A binder for this site on the YafQ family toxin of Paludisphaera, part of a type II toxin-antitoxin system, faced a mixed chemical problem. A proline-rich loop, strands and helices put nonpolar side chains beside acidic and basic ones, so covering the former risked stripping water from the latter. All structures and binding outcomes here were predicted computationally, and none was measured in an assay.

Target sequence: MSRKRKGERRGPEPTSSTPPEPPPPLTPVFTSQFKRDMKVLANRGWDVAKLQAVMRTIVGCQPLERSRVDHPLRGEWKGCRDCHVEGDWVLIYEIINSEAIFHRTGTHFDVFGR

Starting antibody Fv: VH: QVQLQQPGTDLVKPGASVKLSCKASGYTISNANFHWVKQRPGQGLEWIGNIYPKNNNINQNEKFKNKATLTVDKSSSTAYMHLSSLTSEDSAVYYCAIRQRNDVYWGQGTTLTVSS VL: DIVMTQSQKFMSTSVGDRVSVTCKASQNFLIYFAWYQQKPGQSPKALIYSVKRRYSGVPDRFTGSGSGTDFTLTISDVQSEDLTEYFCEQITLDFRTFGGGTKLEIK

Modelled complex:
Amino acid sequence: MSRKRKGERRGPEPTSSTPPEPPPPLTPVFTSQFKRDMKVLANRGWDVAKLQAVMRTIVGCQPLERSRVDHPLRGEWKGCRDCHVEGDWVLIYEIINSEAIFHRTGTHFDVFGR
Amino acid sequence: QVQLQQPGTDLVKPGASVKLSCKASGYTISNANFHWVKQRPGQGLEWIGNIYPKNNNINQNEKFKNKATLTVDKSSSTAYMHLSSLTSEDSAVYYCAIRQRNDVYWGQGTTLTVSS
Amino acid sequence: DIVMTQSQKFMSTSVGDRVSVTCKASQNFLIYFAWYQQKPGQSPKALIYSVKRRYSGVPDRFTGSGSGTDFTLTISDVQSEDLTEYFCEQITLDFRTFGGGTKLEIK
Repeated sequence: MSRKRKGERRGPEPTSSTPPEPPPPLTPVFTSQFKRDMKVLANRGWDVAKLQAVMRTIVGCQPLERSRVDHPLRGEWKGCRDCHVEGDWVLIYEIINSEAIFHRTGTHFDVFGR
Repeated sequence: QVQLQQPGTDLVKPGASVKLSCKASGYTISNANFHWVKQRPGQGLEWIGNIYPKNNNINQNEKFKNKATLTVDKSSSTAYMHLSSLTSEDSAVYYCAIRQRNDVYWGQGTTLTVSS
Repeated sequence: DIVMTQSQKFMSTSVGDRVSVTCKASQNFLIYFAWYQQKPGQSPKALIYSVKRRYSGVPDRFTGSGSGTDFTLTISDVQSEDLTEYFCEQITLDFRTFGGGTKLEIK
């Protein structure tokens, strides 16, 4: 008997508020260019912890805050996504199977050249 | 399901080179990201690098930069690792692996013996 | 450079016991952490990903925990097939590294 309303008597059946099993996390992969980008940003004194927090959210398959403007890319970046760490700081990544491939990070100019 | 086929053994002389293979088969092999791992006898695991066949994206442990070269044949979903200037330190089991959803698929490993 | 230290290379235990394998990072982990099992002559088998989640087919007696730099794989009700070697793995911006391993042996 799966109807609810009766009262009474039972502890409530778990409802759809029982959290669904979370999607399995992705495994991160960092490209050689991404590692170079990270060194550049660290040398500029940028707070890498902000980028790491965004990457943990992506790897954990959690929704990105709307303010990060996460969106698919076109052209030479087809299959990749762009999201914002803060301000003009972007992160370019690609999800393939169970891996998150981090391609580029830096200013919009650093990554796209214009 | 993904299966990774590696040759079981290879015996080579010091100073030579060898090309190890890892052939993937299964429904999703076109998107496989091939990882290579070294394990010396009685030792732990050491990540060498990975190659993504779609665009030949290569990421590699700096320790192996001058030792290992990773390539892939996209049409056969076969990854290759070329090891150069072999020494006794290169004697090890070499695994390939692919991560897929909730699983990690490992090859059975190739035992490389470098012996004079 | 991030070093993963499994401080005990060997640990003695008995079937039915509870045992904890530890792994310490030299710096705080940023992205990913996992545990692997390896039986002699076999390829590694993934046990735990994302600190505490079990891979498919891994028995409930394996649990992962930890945060920051300290991580633990706990095996409750140890079985004879569990008397083998365990490795931790981390992935950071620098690269992917494994711990040195811990062998569980019969007491």

Binder residues carry HC (heavy chain) or LC (light chain), and unprefixed residues belong to the target. Numbering is sequential along each chain. Each candidate was made from, and compared with, the best design so far, called the incumbent. The first incumbent was the starting Fv, which could not be placed reliably on the target.

Following HC N57D, in CDR-H2, the binder was predicted to bind far more tightly. The complex became well defined, with the aspartate lying against T31 and hydrogen bonding to the side chain and backbone of S32. A carboxylate is a strong acceptor for hydroxyl and backbone NH groups, which may have anchored the loop. This candidate became the incumbent.

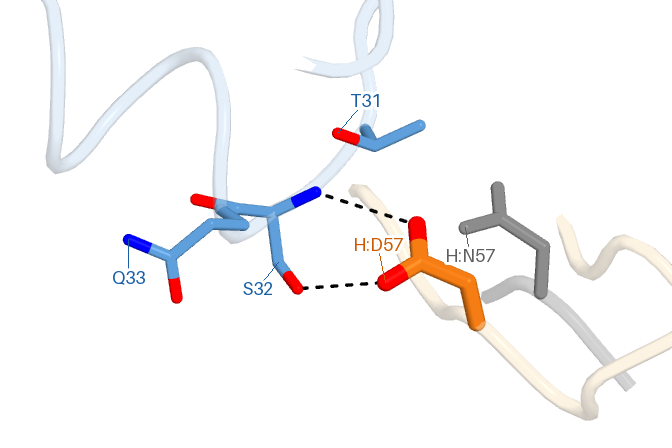
HC N57D near target T31, S32 and Q33, with the old side chain gray, the new one orange and target residues blue. In every panel, a dashed line is a polar contact in that particular model; the text goes by what most predictions agree on, which may be fewer bonds.

With HC N33E, in CDR-H1, the modelled interaction suffered badly. The asparagine had rested against E99 and hydrogen bonded to it, whereas the glutamate variant had no dependable placement. Putting one acid opposite another probably replaced that bond with repulsion.

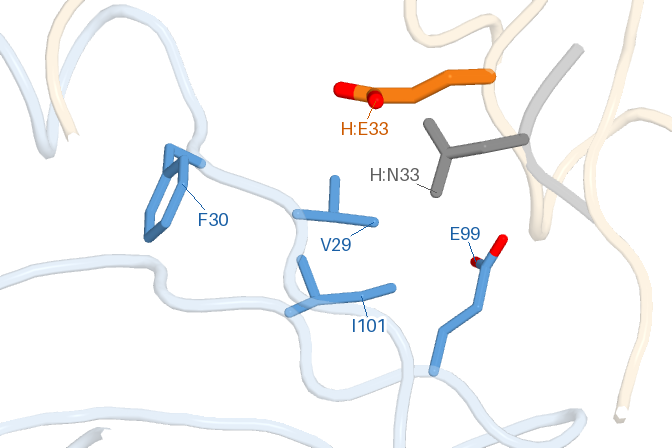
HC N33E with target V29, F30, E99 and I101.

The LC I91Q change, in CDR-L3, sharply decreased predicted affinity. Isoleucine had sat against P28 and F30, and without it the model could not settle on a complex. A flexible, polar amide was presumably a poor match for those nonpolar rings.

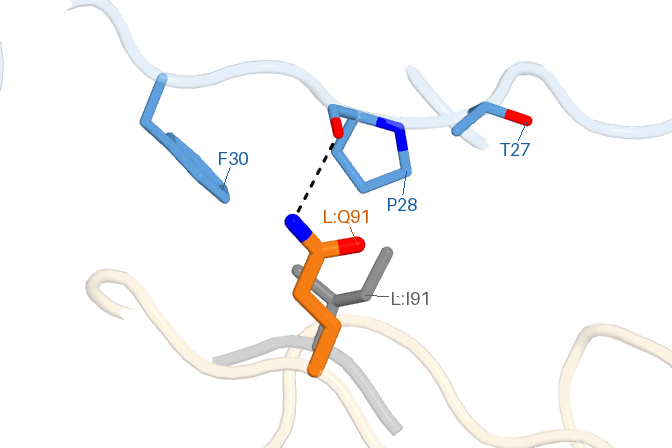
LC I91Q with target T27, P28 and F30.

After LC F29W, in CDR-L1, the binder was expected to bind more tightly. Phenylalanine had only grazed Q52 and R56. Tryptophan lay against Q52 and added a backbone hydrogen bond to it, while LC I31 also reached Q52. The larger ring may have seated the loop better on this helix, and the change was carried forward.

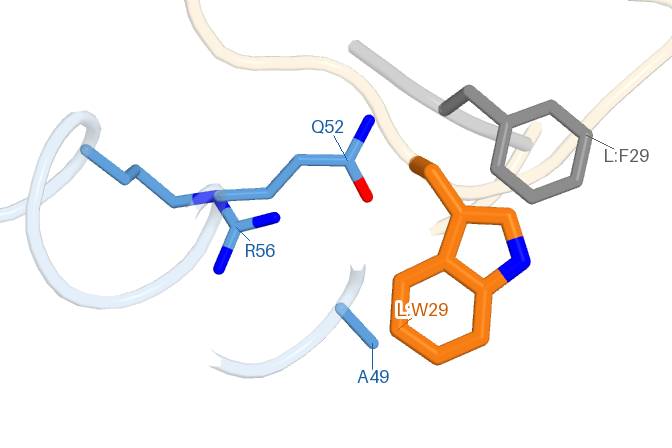
LC F29W with target A49, Q52 and R56.

For LC L30W, next door, the computed interaction weakened. Tryptophan kept leucine's backbone hydrogen bond to R56, added one to Q52 and leaned on R56. Elsewhere, HC Q100 lost its bond to N97 and LC Y49 lost its packing against P23, so the local gain may have come at the cost of the wider fit.

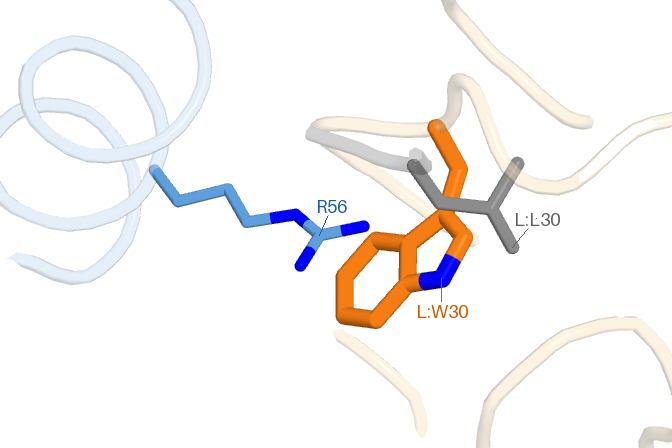
LC L30W with target R56.

The LC I91P change greatly lowered predicted affinity. The contacts with P28 and F30 gave way to an uncertain placement, as they had with glutamine. Proline is nonpolar, but it is short and constrains the backbone, so low polarity alone did not seem sufficient.

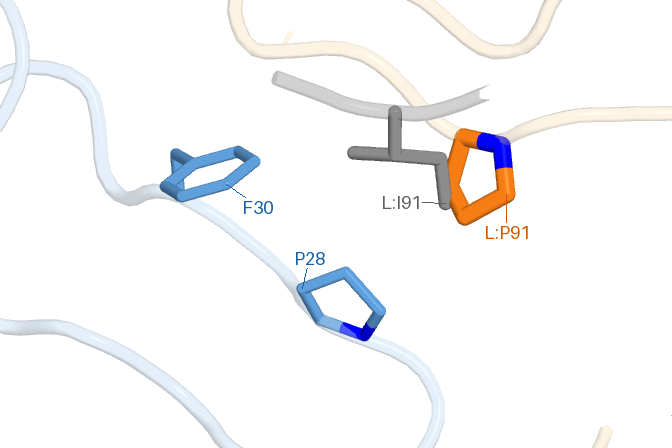
LC I91P with target P28 and F30.

With LC I31H, in CDR-L1, the binder was predicted to bind far less tightly. Isoleucine had nestled among F30, Q52, M55 and V59. Histidine instead touched and hydrogen bonded to R56, and although LC W29 picked up F30 and M55, this apparently did not make up for losing an aliphatic side chain from that largely hydrophobic patch.

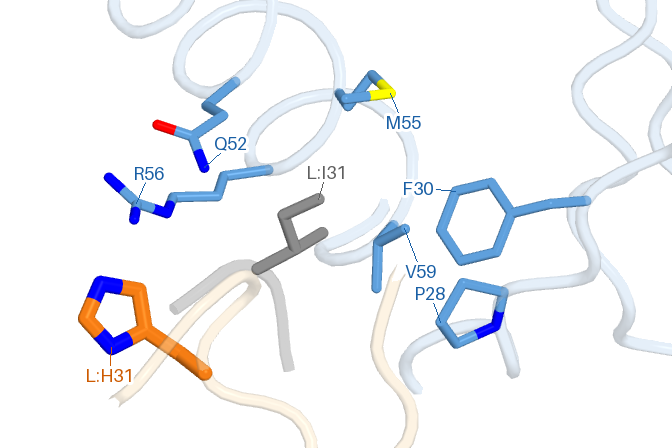
LC I31H with target P28, F30, Q52, M55, R56 and V59.

The LC L93V variant, altered in CDR-L3, showed a stronger modelled interaction. Leucine had touched M38, V48, Q52 and M55, while valine kept M38 and moved onto F30 and F34. The compact, branched side chain may have fitted better against these aromatic rings. Although LC W29 lost its backbone bond to Q52, the candidate became the incumbent.

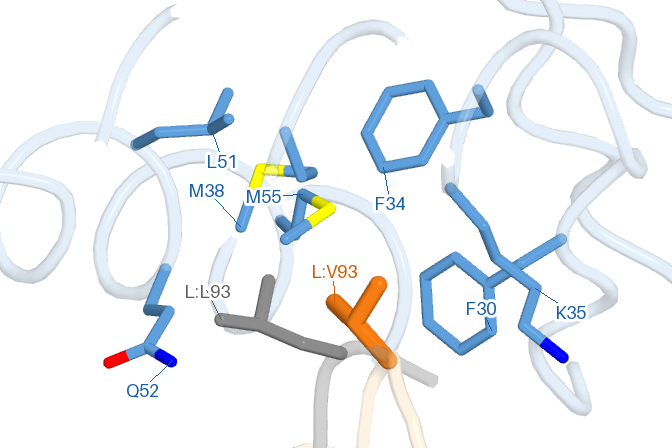
LC L93V with target F30, F34, K35, M38, L51, Q52 and M55.

The LC I31D change cut predicted affinity steeply. Aspartate formed a salt bridge with R56 but gave up isoleucine's contacts with P28, F30, Q52 and M55, and HC H35 lost its hydrogen bond to E99. As with histidine, a polar link to R56 seemed a poor exchange for hydrophobic packing.

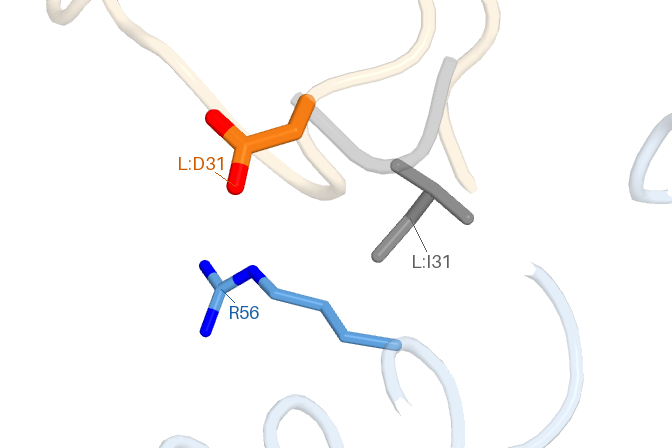
LC I31D with target R56, the old binder laid onto the new pose.

Following LC Y55L, in CDR-L2, the binder was expected to bind less tightly. Tyrosine had lain against P25, but leucine made no lasting contact, and HC N102 also came away from P25. Aromatic faces pair well with proline rings, which may explain the loss.

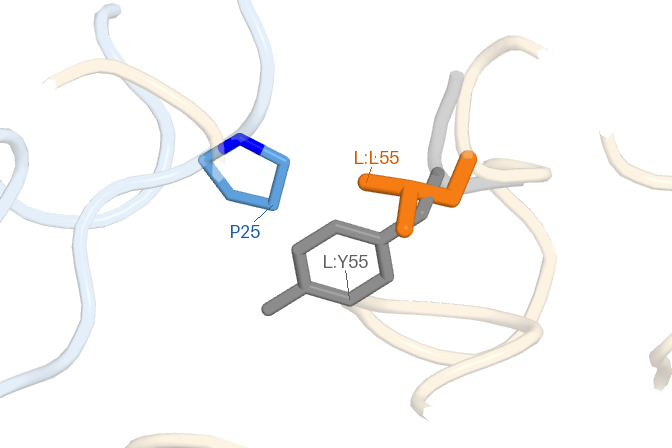
LC Y55L with target P25.

With HC K54R, in CDR-H2, the computed interaction was essentially unaffected. Both side chains formed a salt bridge with E94, suggesting that either positive group would serve. HC Y52 lost its packing against E94, and the incumbent kept its lysine.

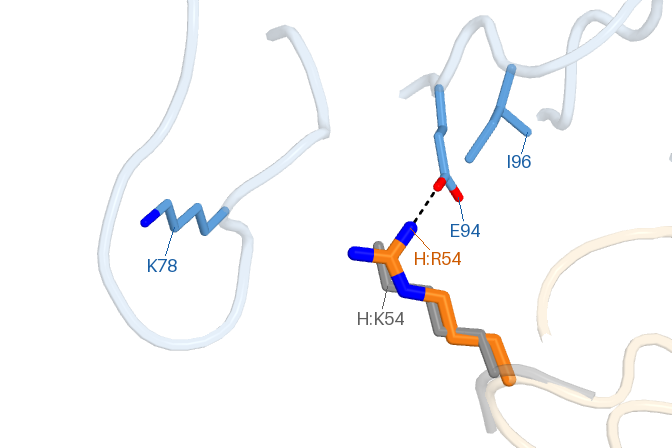
HC K54R with target K78, E94 and I96.

The LC D94S change, in CDR-L3, decreased predicted affinity. Aspartate had only brushed K35, and serine made no consistent contact. Attraction to the lysine may have helped, but so light a contact did not readily explain the result, or why HC N102 lost its bonds to S98.

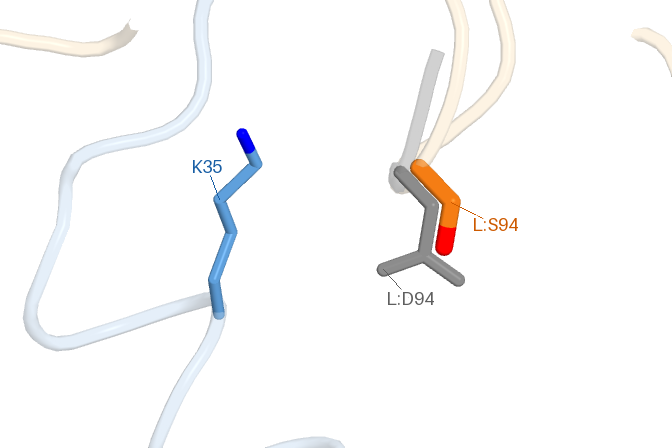
LC D94S with target K35.

After HC N33F, the binder was predicted to bind less tightly. The ring covered V29, E99 and I101 but could not replace asparagine's hydrogen bond to E99. The bonds from HC H35 to E99 and HC Y52 to E94 also disappeared. Together with the glutamate result, this suggested that the position needed a small hydrogen-bond donor.

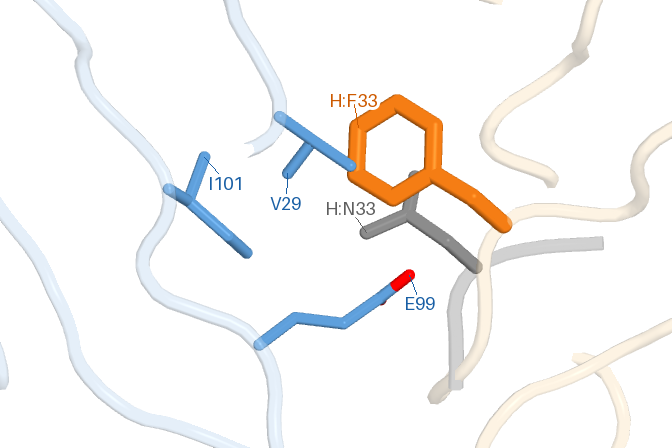
HC N33F with target V29, E99 and I101.

For LC I91L, the modelled interaction suffered heavily. Leucine touched both P28 and F30, where the incumbent's isoleucine touched only P28, so local contacts did not explain the drop. HC N31 lost its bond to N97 and HC N102 its bonds to S98. Given the glutamine and proline results, isoleucine's particular branching may have helped hold the binding loops in position.

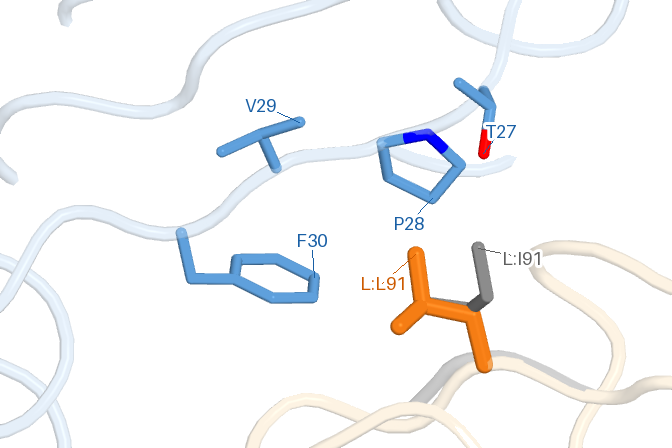
LC I91L with target T27, P28, V29 and F30.

The HC R99Y change, in CDR-H3, reduced predicted affinity. Tyrosine still lay against the target's T27 and E99 but lacked arginine's hydrogen bond to T27, and HC Q100 lost its bond to N97. Removing a positive charge from beside E99 may also have contributed.

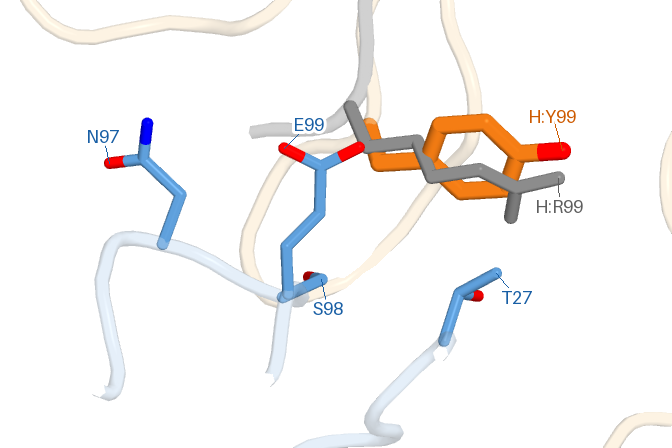
HC R99Y with target T27, N97, S98 and E99.

With LC Y49H, in the framework, the binder was expected to bind less tightly. Tyrosine had spanned P23, P24 and P25 and hydrogen bonded to the P23 backbone. Histidine retained only P25, probably because its smaller ring could not reach along the proline stretch.

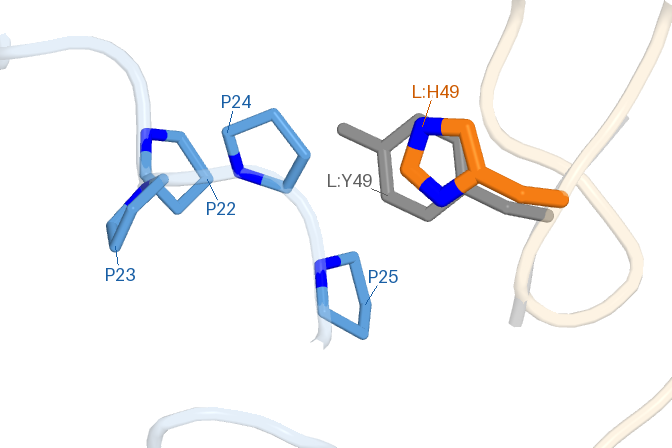
LC Y49H with target P22, P23, P24 and P25.

For HC Y52R, in CDR-H2, the computed interaction was weaker. Tyrosine had hydrogen bonded to E94 and rested against both E94 and I101. Arginine kept only I101 and formed no salt bridge, despite the nearby acid. The rigid ring may have positioned its donor group in a way the flexible chain could not.

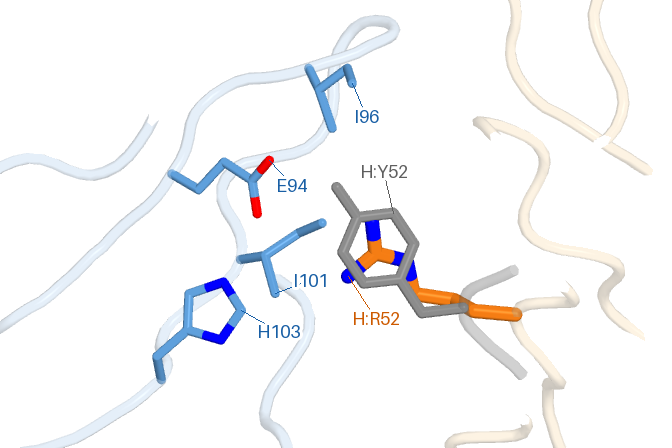
HC Y52R with target E94, I96, I101 and H103.

The best design overall was HC N57D + LC F29W + LC L93V. It had a confidently modelled interface and was predicted to bind far more tightly than the starting Fv.

Final design: VH: QVQLQQPGTDLVKPGASVKLSCKASGYTISNANFHWVKQRPGQGLEWIGNIYPKNNDINQNEKFKNKATLTVDKSSSTAYMHLSSLTSEDSAVYYCAIRQRNDVYWGQGTTLTVSS VL: DIVMTQSQKFMSTSVGDRVSVTCKASQNWLIYFAWYQQKPGQSPKALIYSVKRRYSGVPDRFTGSGSGTDFTLTISDVQSEDLTEYFCEQITVDFRTFGGGTKLEIK

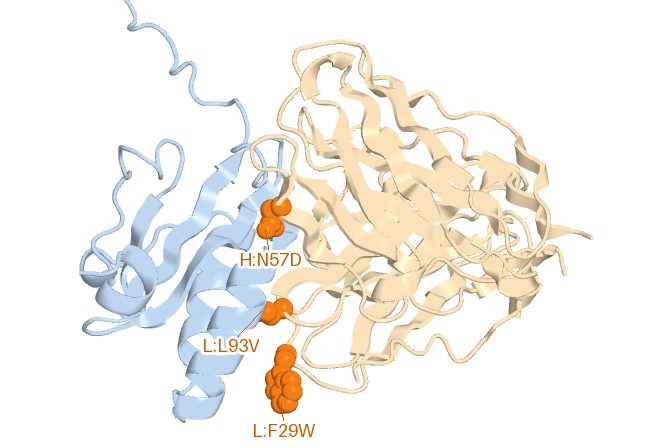
The whole final complex, with the target pale blue, the binder pale orange and side chains that differ from the start as orange spheres.

On the heavy chain, the predictions favored a polar network: aspartate at HC 57 for S32, a small donor at HC 33 for E99, tyrosine at HC 52 and lysine or arginine at HC 54 for E94, and arginine at HC 99 for T27. HC H35, HC N59, HC Q100 and HC N102 added hydrogen bonds but were never varied.

On the light chain, they mostly favored close nonpolar fit: isoleucine at LC 31 and LC 91 and valine at LC 93 for the patch around P28 and F30, and tyrosines at LC 49 and LC 55 for the prolines. Tryptophan at LC 29 and aspartate at LC 94 were also preferred, although neither held a firm contact in the final model. The predictions argued against an acid or an aromatic ring at HC 33, tryptophan at LC 30, replacing LC I91 even with leucine, and trading the packing of LC I31 for a polar link to R56.